A binder for this site on the UPF0235 protein ENS97_04660, from Limisphaerales, has to satisfy several kinds of chemistry in a small space. A strand and its adjoining loop offer backbone groups that need hydrogen-bond partners. Beside them, helices present a tyrosine and aliphatic side chains that favor nonpolar cover, bordered by aspartates and arginines that are costly to bury unpaired.

Target sequence: MRPTGQASKSQPPLPPFIHSHPEGVLLNIKVQPRASRCGIDGVLGEELKIRVTAPPVDSAANQAVVELLSDYLDCPKNALAILRGQTAKHKVILVRGHSVSEVWNHLKAVL

Starting design, a nanobody of 113 residues: DVQLQASGGGSVQAGGSLRLSCVASQNIYRFLGLGWYRQVPGSQRERVALIRGDRITYAGSVEGRFTISRDNAKNSIYLQMNNLKPEDSAVYYCRAIFRLFYWGQGTQVTVSS

Computed backbone of the complex, before any changes:
């Protein structure tokens, strides 16, 4: 089945890893530590997979996640908070002061 | 895979100028961000200049003296460094933000008083 040629249609449904929040946007992510390079590794189920070079030691990996997301979302680090999963690979990140569409527009460019 | 090759470093007297170049192995028009960082031994790399879409930002210590630019046809970015100071001495790295983060090899800049 060929894809349609309708590039100007309404936006596709939002991915399952992005949710609105009263203070901004929530991202459900899964972190792969000790990777050879940092970056976005696609979507797995309901999570955005990201890779960091930092070891799985709490503060180092968490700092790397915040720095990576700050770079991709073009937002200051202090707009980002880890709400859940401080010590786990599955994390929930709050992106303060931004809309779902703003966050999605940055991420879809590399997905 | 994206490869970045930085060049143009060297030695210069304070007040002088240098132009750094970074050539990518593929088209750069799709990258989310392109920039220059520098590192003095024993310190973390610091951002010097970044192109993000239509926006350009500089570290405060280099603003007014350094200019980042890009040439998509040559898959290159540049850093024009004017009025160089001894504190600008460092290894300079180019960086690309795409699906992964890509770094070039360093090029040494040495500014003597």
């Amino acid at each position: 089945m060929r894809p349609t040629g309708q590039a100007s249609k309404s936006q596709p449904p939002l991915p399952p890893f992005i949710h609105s929040h009263p203070e901004g946007v929530l991202l459900n992510i899964k972190v792969q530590p000790r990777a050879s390079r940092c970056g976005i590794d696609g979507v797995l189920g309901e999570e955005l997979k990201i890779r960091v070079t930092a070891p799985p030691v709490d503060s180092a990996a968490n700092q790397a996640v915040v720095e990576l997301l700050s770079d991709y979302l073009d937002c200051p680090k202090n707009a980002l908070a880890i709400l859940r999963g401080q010590t786990a690979k599955h994390k929930v990140i709050l992106v303060r002061g931004h809309s779902v569409s703003e966050v999605w527009n940055h991420l879809k460019a590399v997905l | 895979d994206v490869q970045l090759q930085a060049s143009g470093g060297g030695s210069v007297q304070a007040g002088g100028s240098l132009r750094l170049s970074c050539v990518a192995s593929q088209n750069i028009y799709r990258f989310l961000g392109l920039g220059w960082y520098r590192q003095v031994p024993g310190s973390q790399r610091e951002r010097v200049a970044l192109i993000r879409g239509d926006r350009i930002t500089y570290a405060g210590s280099v603003e007014g003296r350094f200019t980042i630019s890009r040439d998509n046809a040559k898959n290159s970015i540049y850093l024009q460094m004017n009025n160089l100071k001894p504190e600008d001495s460092a290894v300079y790295y180019c960086r690309a933000i795409f699906r992964l983060f890509y770094w070039g090899q360093g090029t040494q800049v040495t500014v003597s008083s």

All structures and binding outcomes here come from a structure prediction model, and none has been measured in an assay. Residues are numbered sequentially along each chain, not by an antibody scheme.

At the start, the binder's CDR3 lies along the target strand, with backbone hydrogen bonds from R99 to target I40 and from F101 to target C38. Binder L32, I97 and F101 surround target Y72. Binder R47 and R95 form salt bridges with target D71, R55 with target D74, and D1 with target R37. Every substitution below is in the binder, and each mutant is compared with the working design, the best one up to that point.

## Mutant 1: R99I

With R99I in CDR3, predicted binding is far weaker. In the starting design, the backbone of R99 hydrogen-bonds to the backbone of target I40 and to target Y72, while the mutant cannot be placed reliably on the target. Isoleucine has the same backbone groups, so these contacts do not explain the loss.

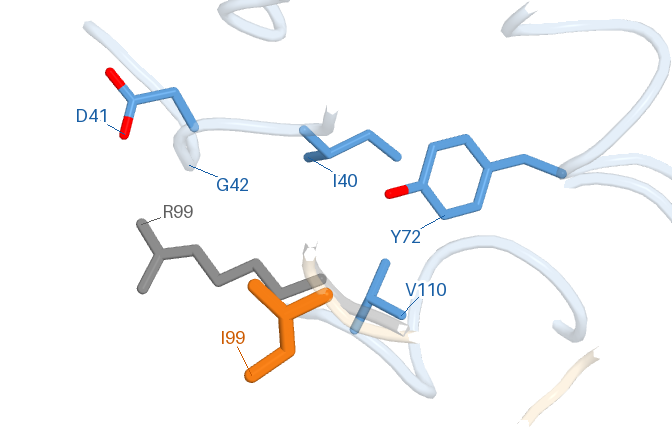
R99I near target I40, D41 and Y72, with the old side chain in gray, the new one in orange and target residues in blue. Only one of the repeated predictions is pictured each time, with dashes for its possible hydrogen bonds; some don't hold up in repeat predictions, and the text doesn't count them.

## Mutant 2: I97Y, L100F, F101P

The CDR3 combination I97Y, L100F and F101P ranks far worse and yields no dependable complex. Originally, I97 rests on target Y72, L100 on target R37, and F101 against target C38, L68, D71 and Y72. Proline lacks an amide hydrogen and may disrupt the backbone pairing with C38, but none of these substitutions is tested alone.

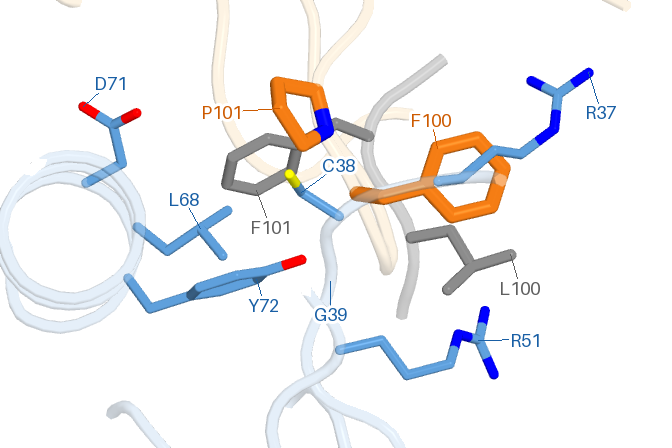
F101P and L100F near target R37, C38, L68 and Y72.

## Mutant 3: R99A

R99A is expected to reduce affinity sharply. The model again finds no trustworthy arrangement in which to follow the bonds to target I40 and Y72. Since a small side chain fares as poorly as a branched one, isoleucine's bulk alone is unlikely to explain mutant 1.

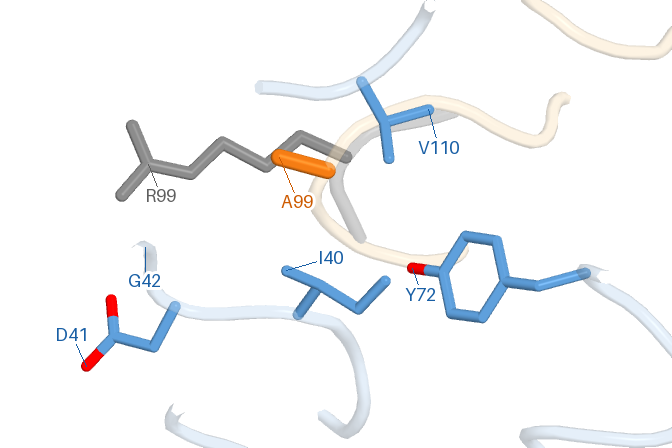
R99A near target I40, D41 and Y72.

## Mutant 4: R30S, R99I, F101I

Together, R30S, R99I and F101I rank about level with the starting design, which is retained. CDR1 position 30 has no lasting target contact with either residue. I99 keeps the backbone bonds to target I40 and Y72. I101 still pairs with target C38 and touches C38 and Y72, but gives up L68 and D71, and binder R47 loses its salt bridge to D71.

Arginine at 99 is therefore dispensable in at least one setting. The contacts do not reveal how the companion substitutions offset R99I.

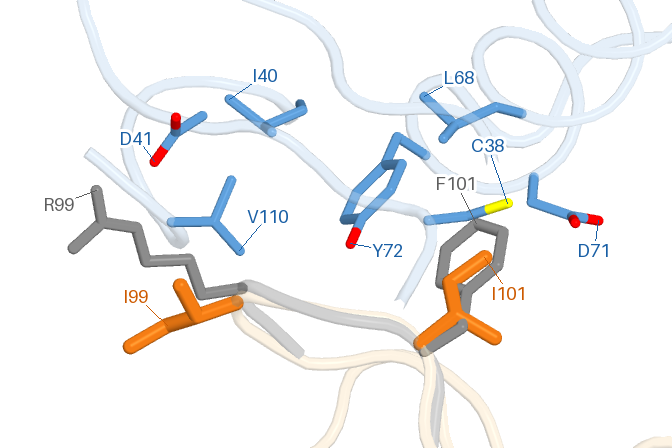
F101I and R99I near target C38, I40, L68 and Y72.

## Mutant 5: F98G

The CDR3 substitution F98G is predicted to bind better and becomes the working design. Both residues hydrogen-bond to target Y72 through their backbone, and the phenyl ring has no steady contact to lose, so the gain has no direct explanation. The loop may settle slightly differently: in this design the side chain of binder R99 also reaches the backbone of target I40 and D41, and binder R52 reaches target H106.

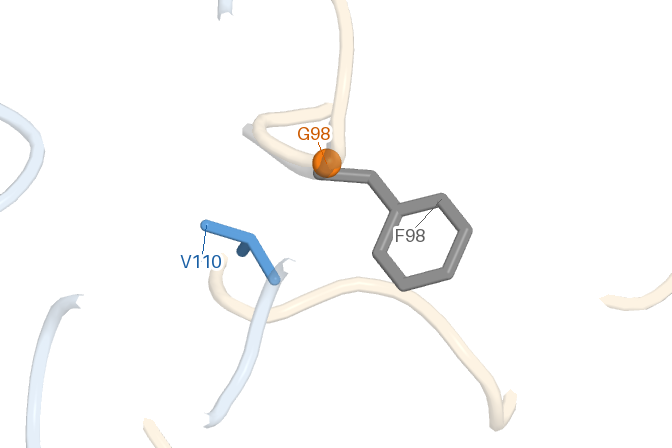
F98G with target V110.

## Mutant 6: R99Y

R99Y ranks far below the working design, with no reliable placement on the target. Arginine here supplements its backbone bonds with side-chain hydrogen bonds to the backbone of target I40 and D41. A rigid phenol probably cannot reproduce these, although mutant 4 cautions against treating them as essential.

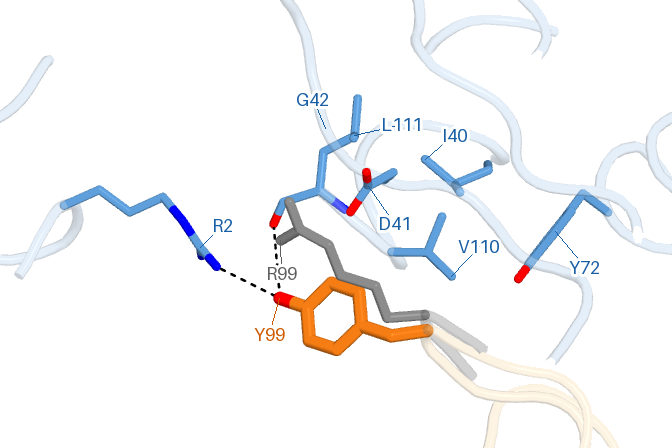
R99Y near target I40, D41, G42 and Y72.

## Mutant 7: R52F

Predicted binding is much weaker with R52F in CDR2. R52 hydrogen-bonds to the backbone of target D71 and Y72 and to target H106, and lies against target D74. Carbonyls at the end of a helix are natural partners for a positively charged donor. Phenylalanine offers neither charge nor donors, which may be why no credible complex emerges.

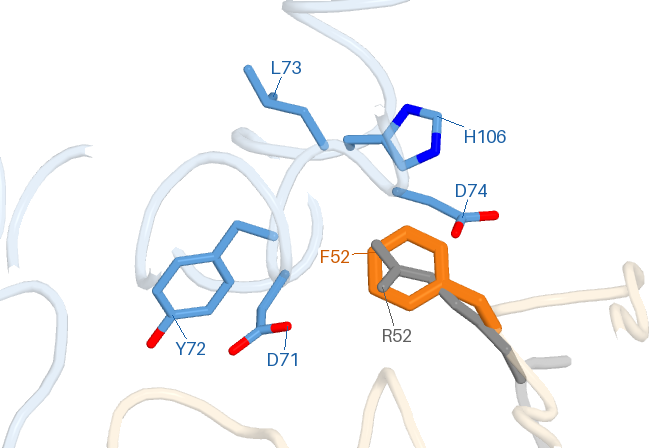
R52F near target D71, Y72, D74 and H106.

## Mutant 8: L32F, G98A, F101L

A mutant carrying L32F, G98A and F101L is predicted to bind far worse. In CDR1, F32 adds target A109 to the V110 contact made by leucine. A98 keeps the backbone bond to target Y72, and L101 preserves phenylalanine's contacts except the one with target D71. These modest changes do not account for so large a drop, and no single substitution can be blamed.

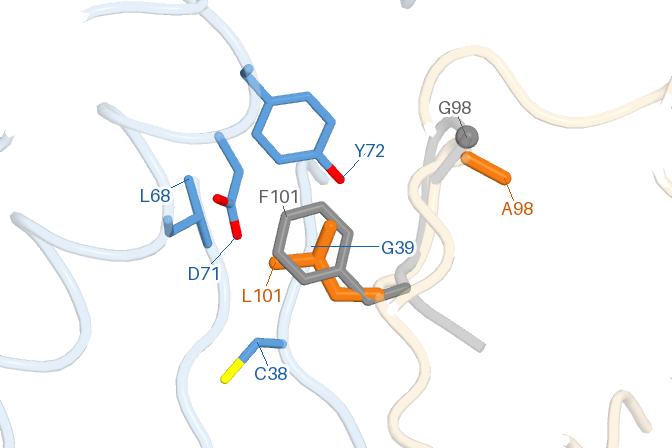
F101L and G98A near target C38, L68, D71 and Y72.

## Mutant 9: R52D

R52D is expected to reduce affinity greatly, and its position on the target is left uncertain. Aspartate cannot donate arginine's hydrogen bonds to the backbone of target D71 and Y72. It also brings negative charge toward target D71 and D74, so repulsion plausibly compounds the loss.

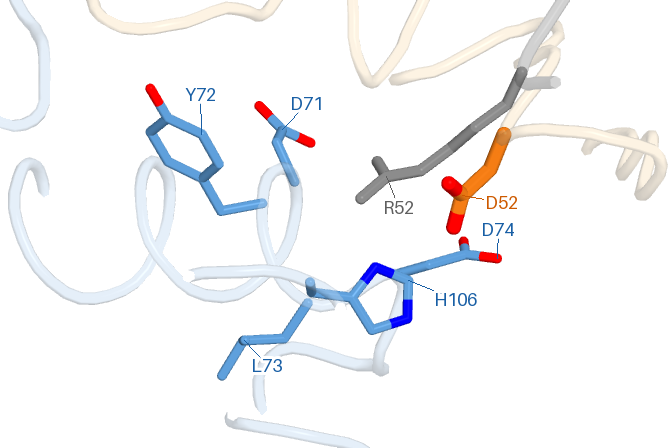
R52D near target D71, Y72, D74 and H106.

## Mutant 10: L100I

With L100I in CDR3, the design ranks worse. L100 only grazes the target around R37, C38, G39, I40, R51 and Y72. Isoleucine settles more firmly against R37 and G39, but binder Y102 loses its contact with R37. The nearby loss may outweigh the local gain, and the working design keeps leucine.

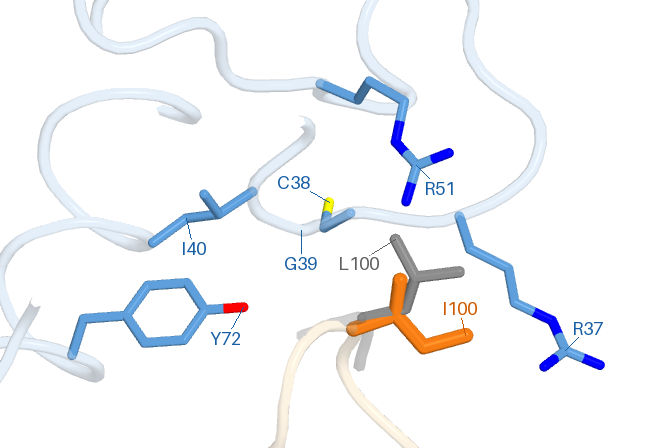
L100I near target R37, C38, G39 and R51.

## Mutant 11: Y29T, I97L, L100W

Predicted binding is stronger with Y29T, I97L and L100W, and all three carry forward. CDR1 position 29 makes no steady target contact before or after. L97 keeps isoleucine's contact with target Y72 and adds D71. Where leucine only brushed the surface, W100 lies against target R37, C38, G39, D41 and R51, while binder Y102 again loses R37.

A broad indole suits this patch, since it can cover the backbone at a glycine and lie alongside arginine side chains. That makes W100 a plausible contributor, though its effect is not isolated.

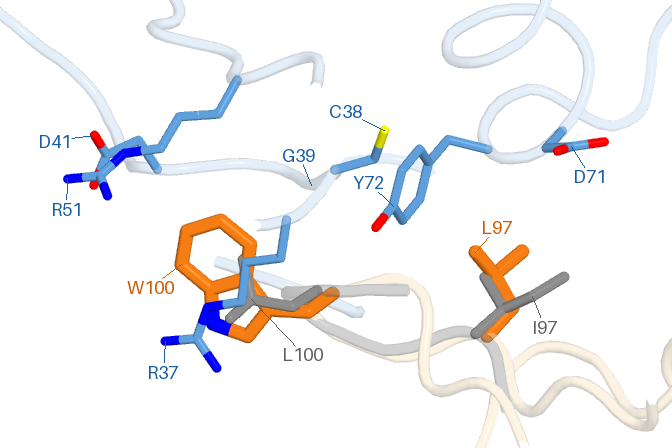
L100W and I97L near target R37, G39, R51, D71 and Y72.

## Mutant 12: R99Y

Tried on the new working design, R99Y again ranks far worse. The arginine it replaces still bonds to the backbone of target I40 and D41, and the tyrosine version gives no dependable complex. The changes at neighboring positions 97 and 100 do not make tyrosine acceptable here.

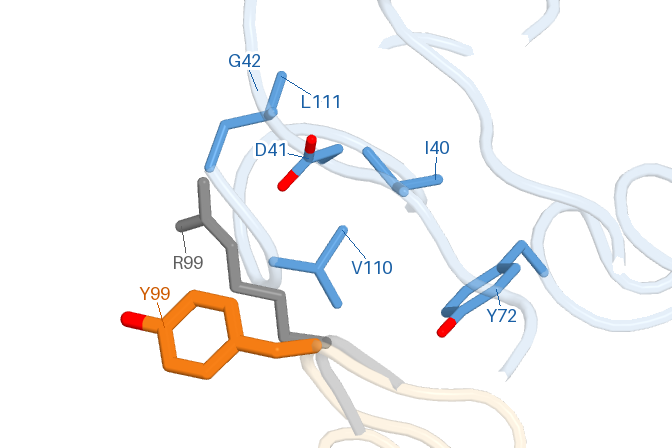
R99Y near target I40, D41, Y72 and V110.

## Mutant 13: G98L

G98L leaves predicted binding essentially unchanged, so glycine stays. Leucine keeps the backbone hydrogen bond to target Y72 and adds no steady contact, while binder F101 slips away from target D71. This tolerance argues against reading mutant 5 as a need for the smallest or most flexible residue.

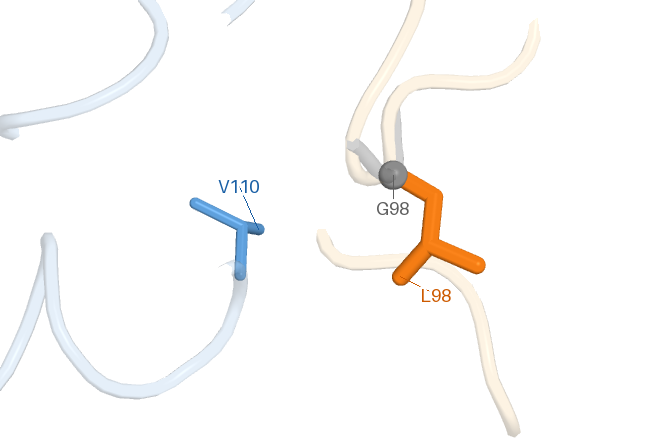
G98L with target V110.

## Mutant 14: G33D

G33D in CDR1 is expected to enhance affinity and joins the working design. Glycine has no steady target contact, and aspartate only brushes target D71. A fleeting approach between like charges does not explain an improvement. An effect on the binder's own loops is possible but unproven.

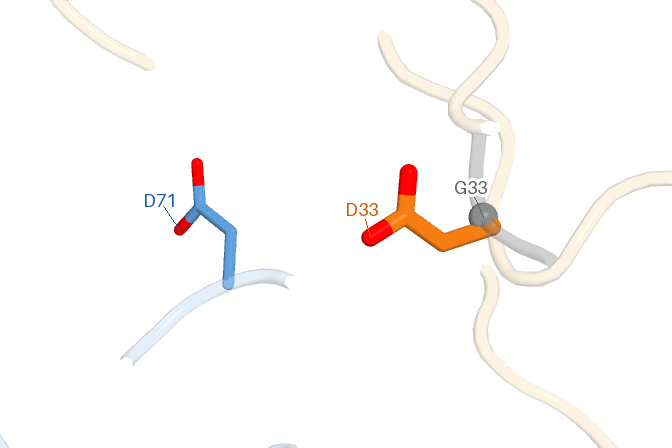
G33D with target D71.

## Mutant 15: R52N

The R52N mutant is predicted to bind worse. In the working design, R52 now forms a salt bridge with target D74 alongside its hydrogen bonds to target H106 and the backbone of D71 and Y72. Asparagine retains just a glancing contact with D74. It can donate hydrogen bonds, but is neutral and probably too short to reach the same partners.

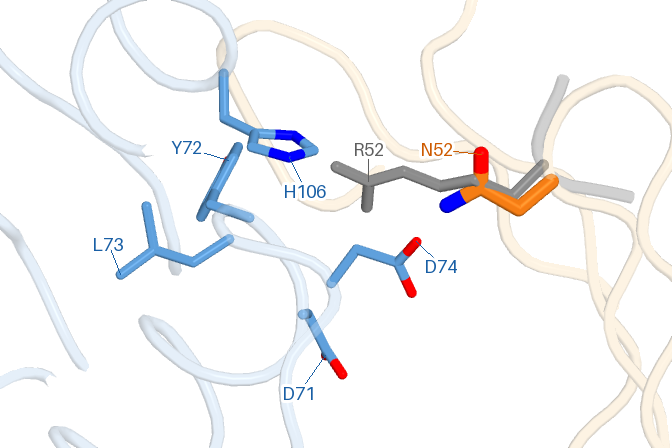
R52N near target D71, Y72, D74 and H106.

## Mutant 16: R52L

Predicted binding becomes far weaker with R52L. Leucine still sits against target D74, but the salt bridge and the hydrogen bonds to target D71, Y72 and H106 disappear. This suggests that arginine's value lies mainly in its charged tip, and that nonpolar contact with an aspartate is a poor replacement.

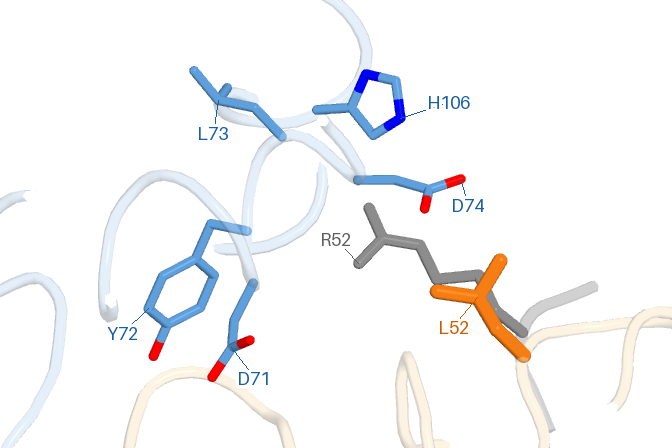
R52L near target D71, Y72, D74 and H106.

## Mutant 17: R52G

R52G also ranks far worse. Without a side chain, position 52 keeps none of arginine's contacts with target D71, Y72, D74 or H106. Because glycine introduces neither bulk nor charge, the result points to missing interactions as a cost shared by the replacements here.

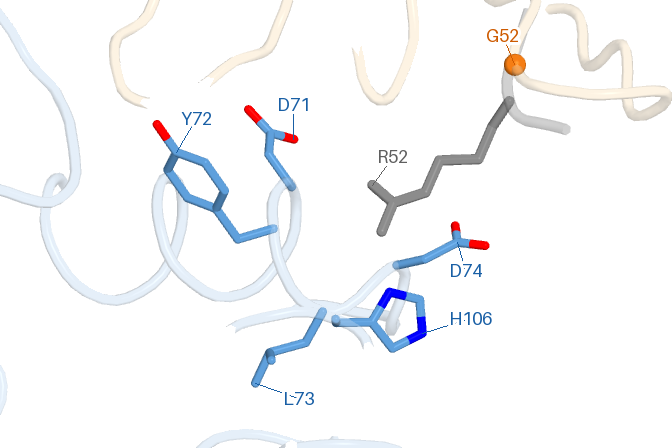
R52G near target D71, Y72, D74 and H106.

## Mutant 18: L97G, R99V, F101V

Combining L97G, R99V and F101V is expected to reduce affinity sharply, and the model cannot settle on a complex. Glycine removes the side chain that covers target D71 and Y72. Valine at 99 cannot make side-chain hydrogen bonds to target I40 and D41, and at 101 it offers less surface to target C38, L68 and Y72. These losses may add up, but their shares are unknown.

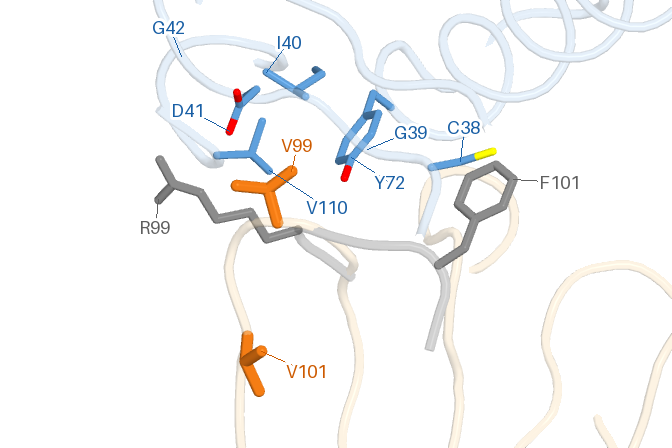
R99V and F101V near target C38, I40, D41 and Y72.

## The resulting design

The best design overall is mutant 14, which carries Y29T, G33D, I97L, F98G and L100W. It ranks far better than the start, and its interface is predicted with confidence.

Final sequence: DVQLQASGGGSVQAGGSLRLSCVASQNITRFLDLGWYRQVPGSQRERVALIRGDRITYAGSVEGRFTISRDNAKNSIYLQMNNLKPEDSAVYYCRALGRWFYWGQGTQVTVSS

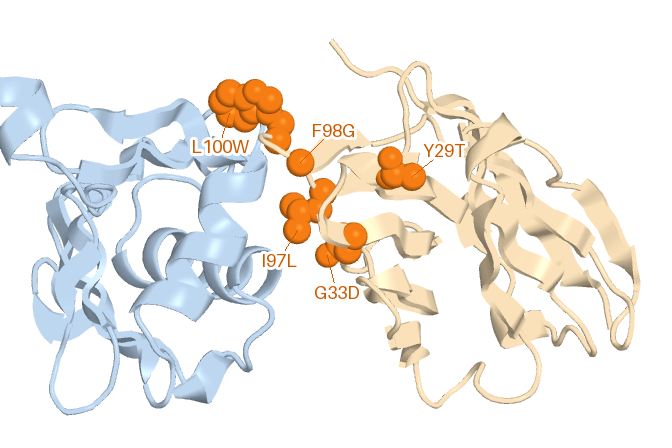
The whole final complex, with the target in pale blue, the binder in pale orange and side chains that differ from the start as orange spheres.

## What the target asks of a binder

The predictions favor a CDR3 whose backbone pairs with target C38 and I40 and hydrogen-bonds to target Y72, with nonpolar side chains at binder 32, 97 and 101 around that tyrosine. Leucine, leucine and phenylalanine fill these roles in the best design. Tryptophan at binder 100 covers the patch from target R37 to R51, though its support comes from a combined change. Position 98 accepts glycine or leucine, and aspartate at 33 is favored for reasons the contacts leave open.

The target's acidic helix end favors long, positively charged donors. Binder R52 is the clearest case, since every replacement weakens predicted binding. Binder R55 and R95 keep salt bridges to target D74 and D71, but are never varied. Arginine is also the safest choice at 99, where every single substitution ranks far worse and isoleucine is tolerated only alongside other changes.

The predictions argue against short, nonpolar or acidic residues at 52, against isoleucine at 100, and against trimming positions 97, 99 and 101 together. Proline at 101 is suspect because the interface relies on that backbone.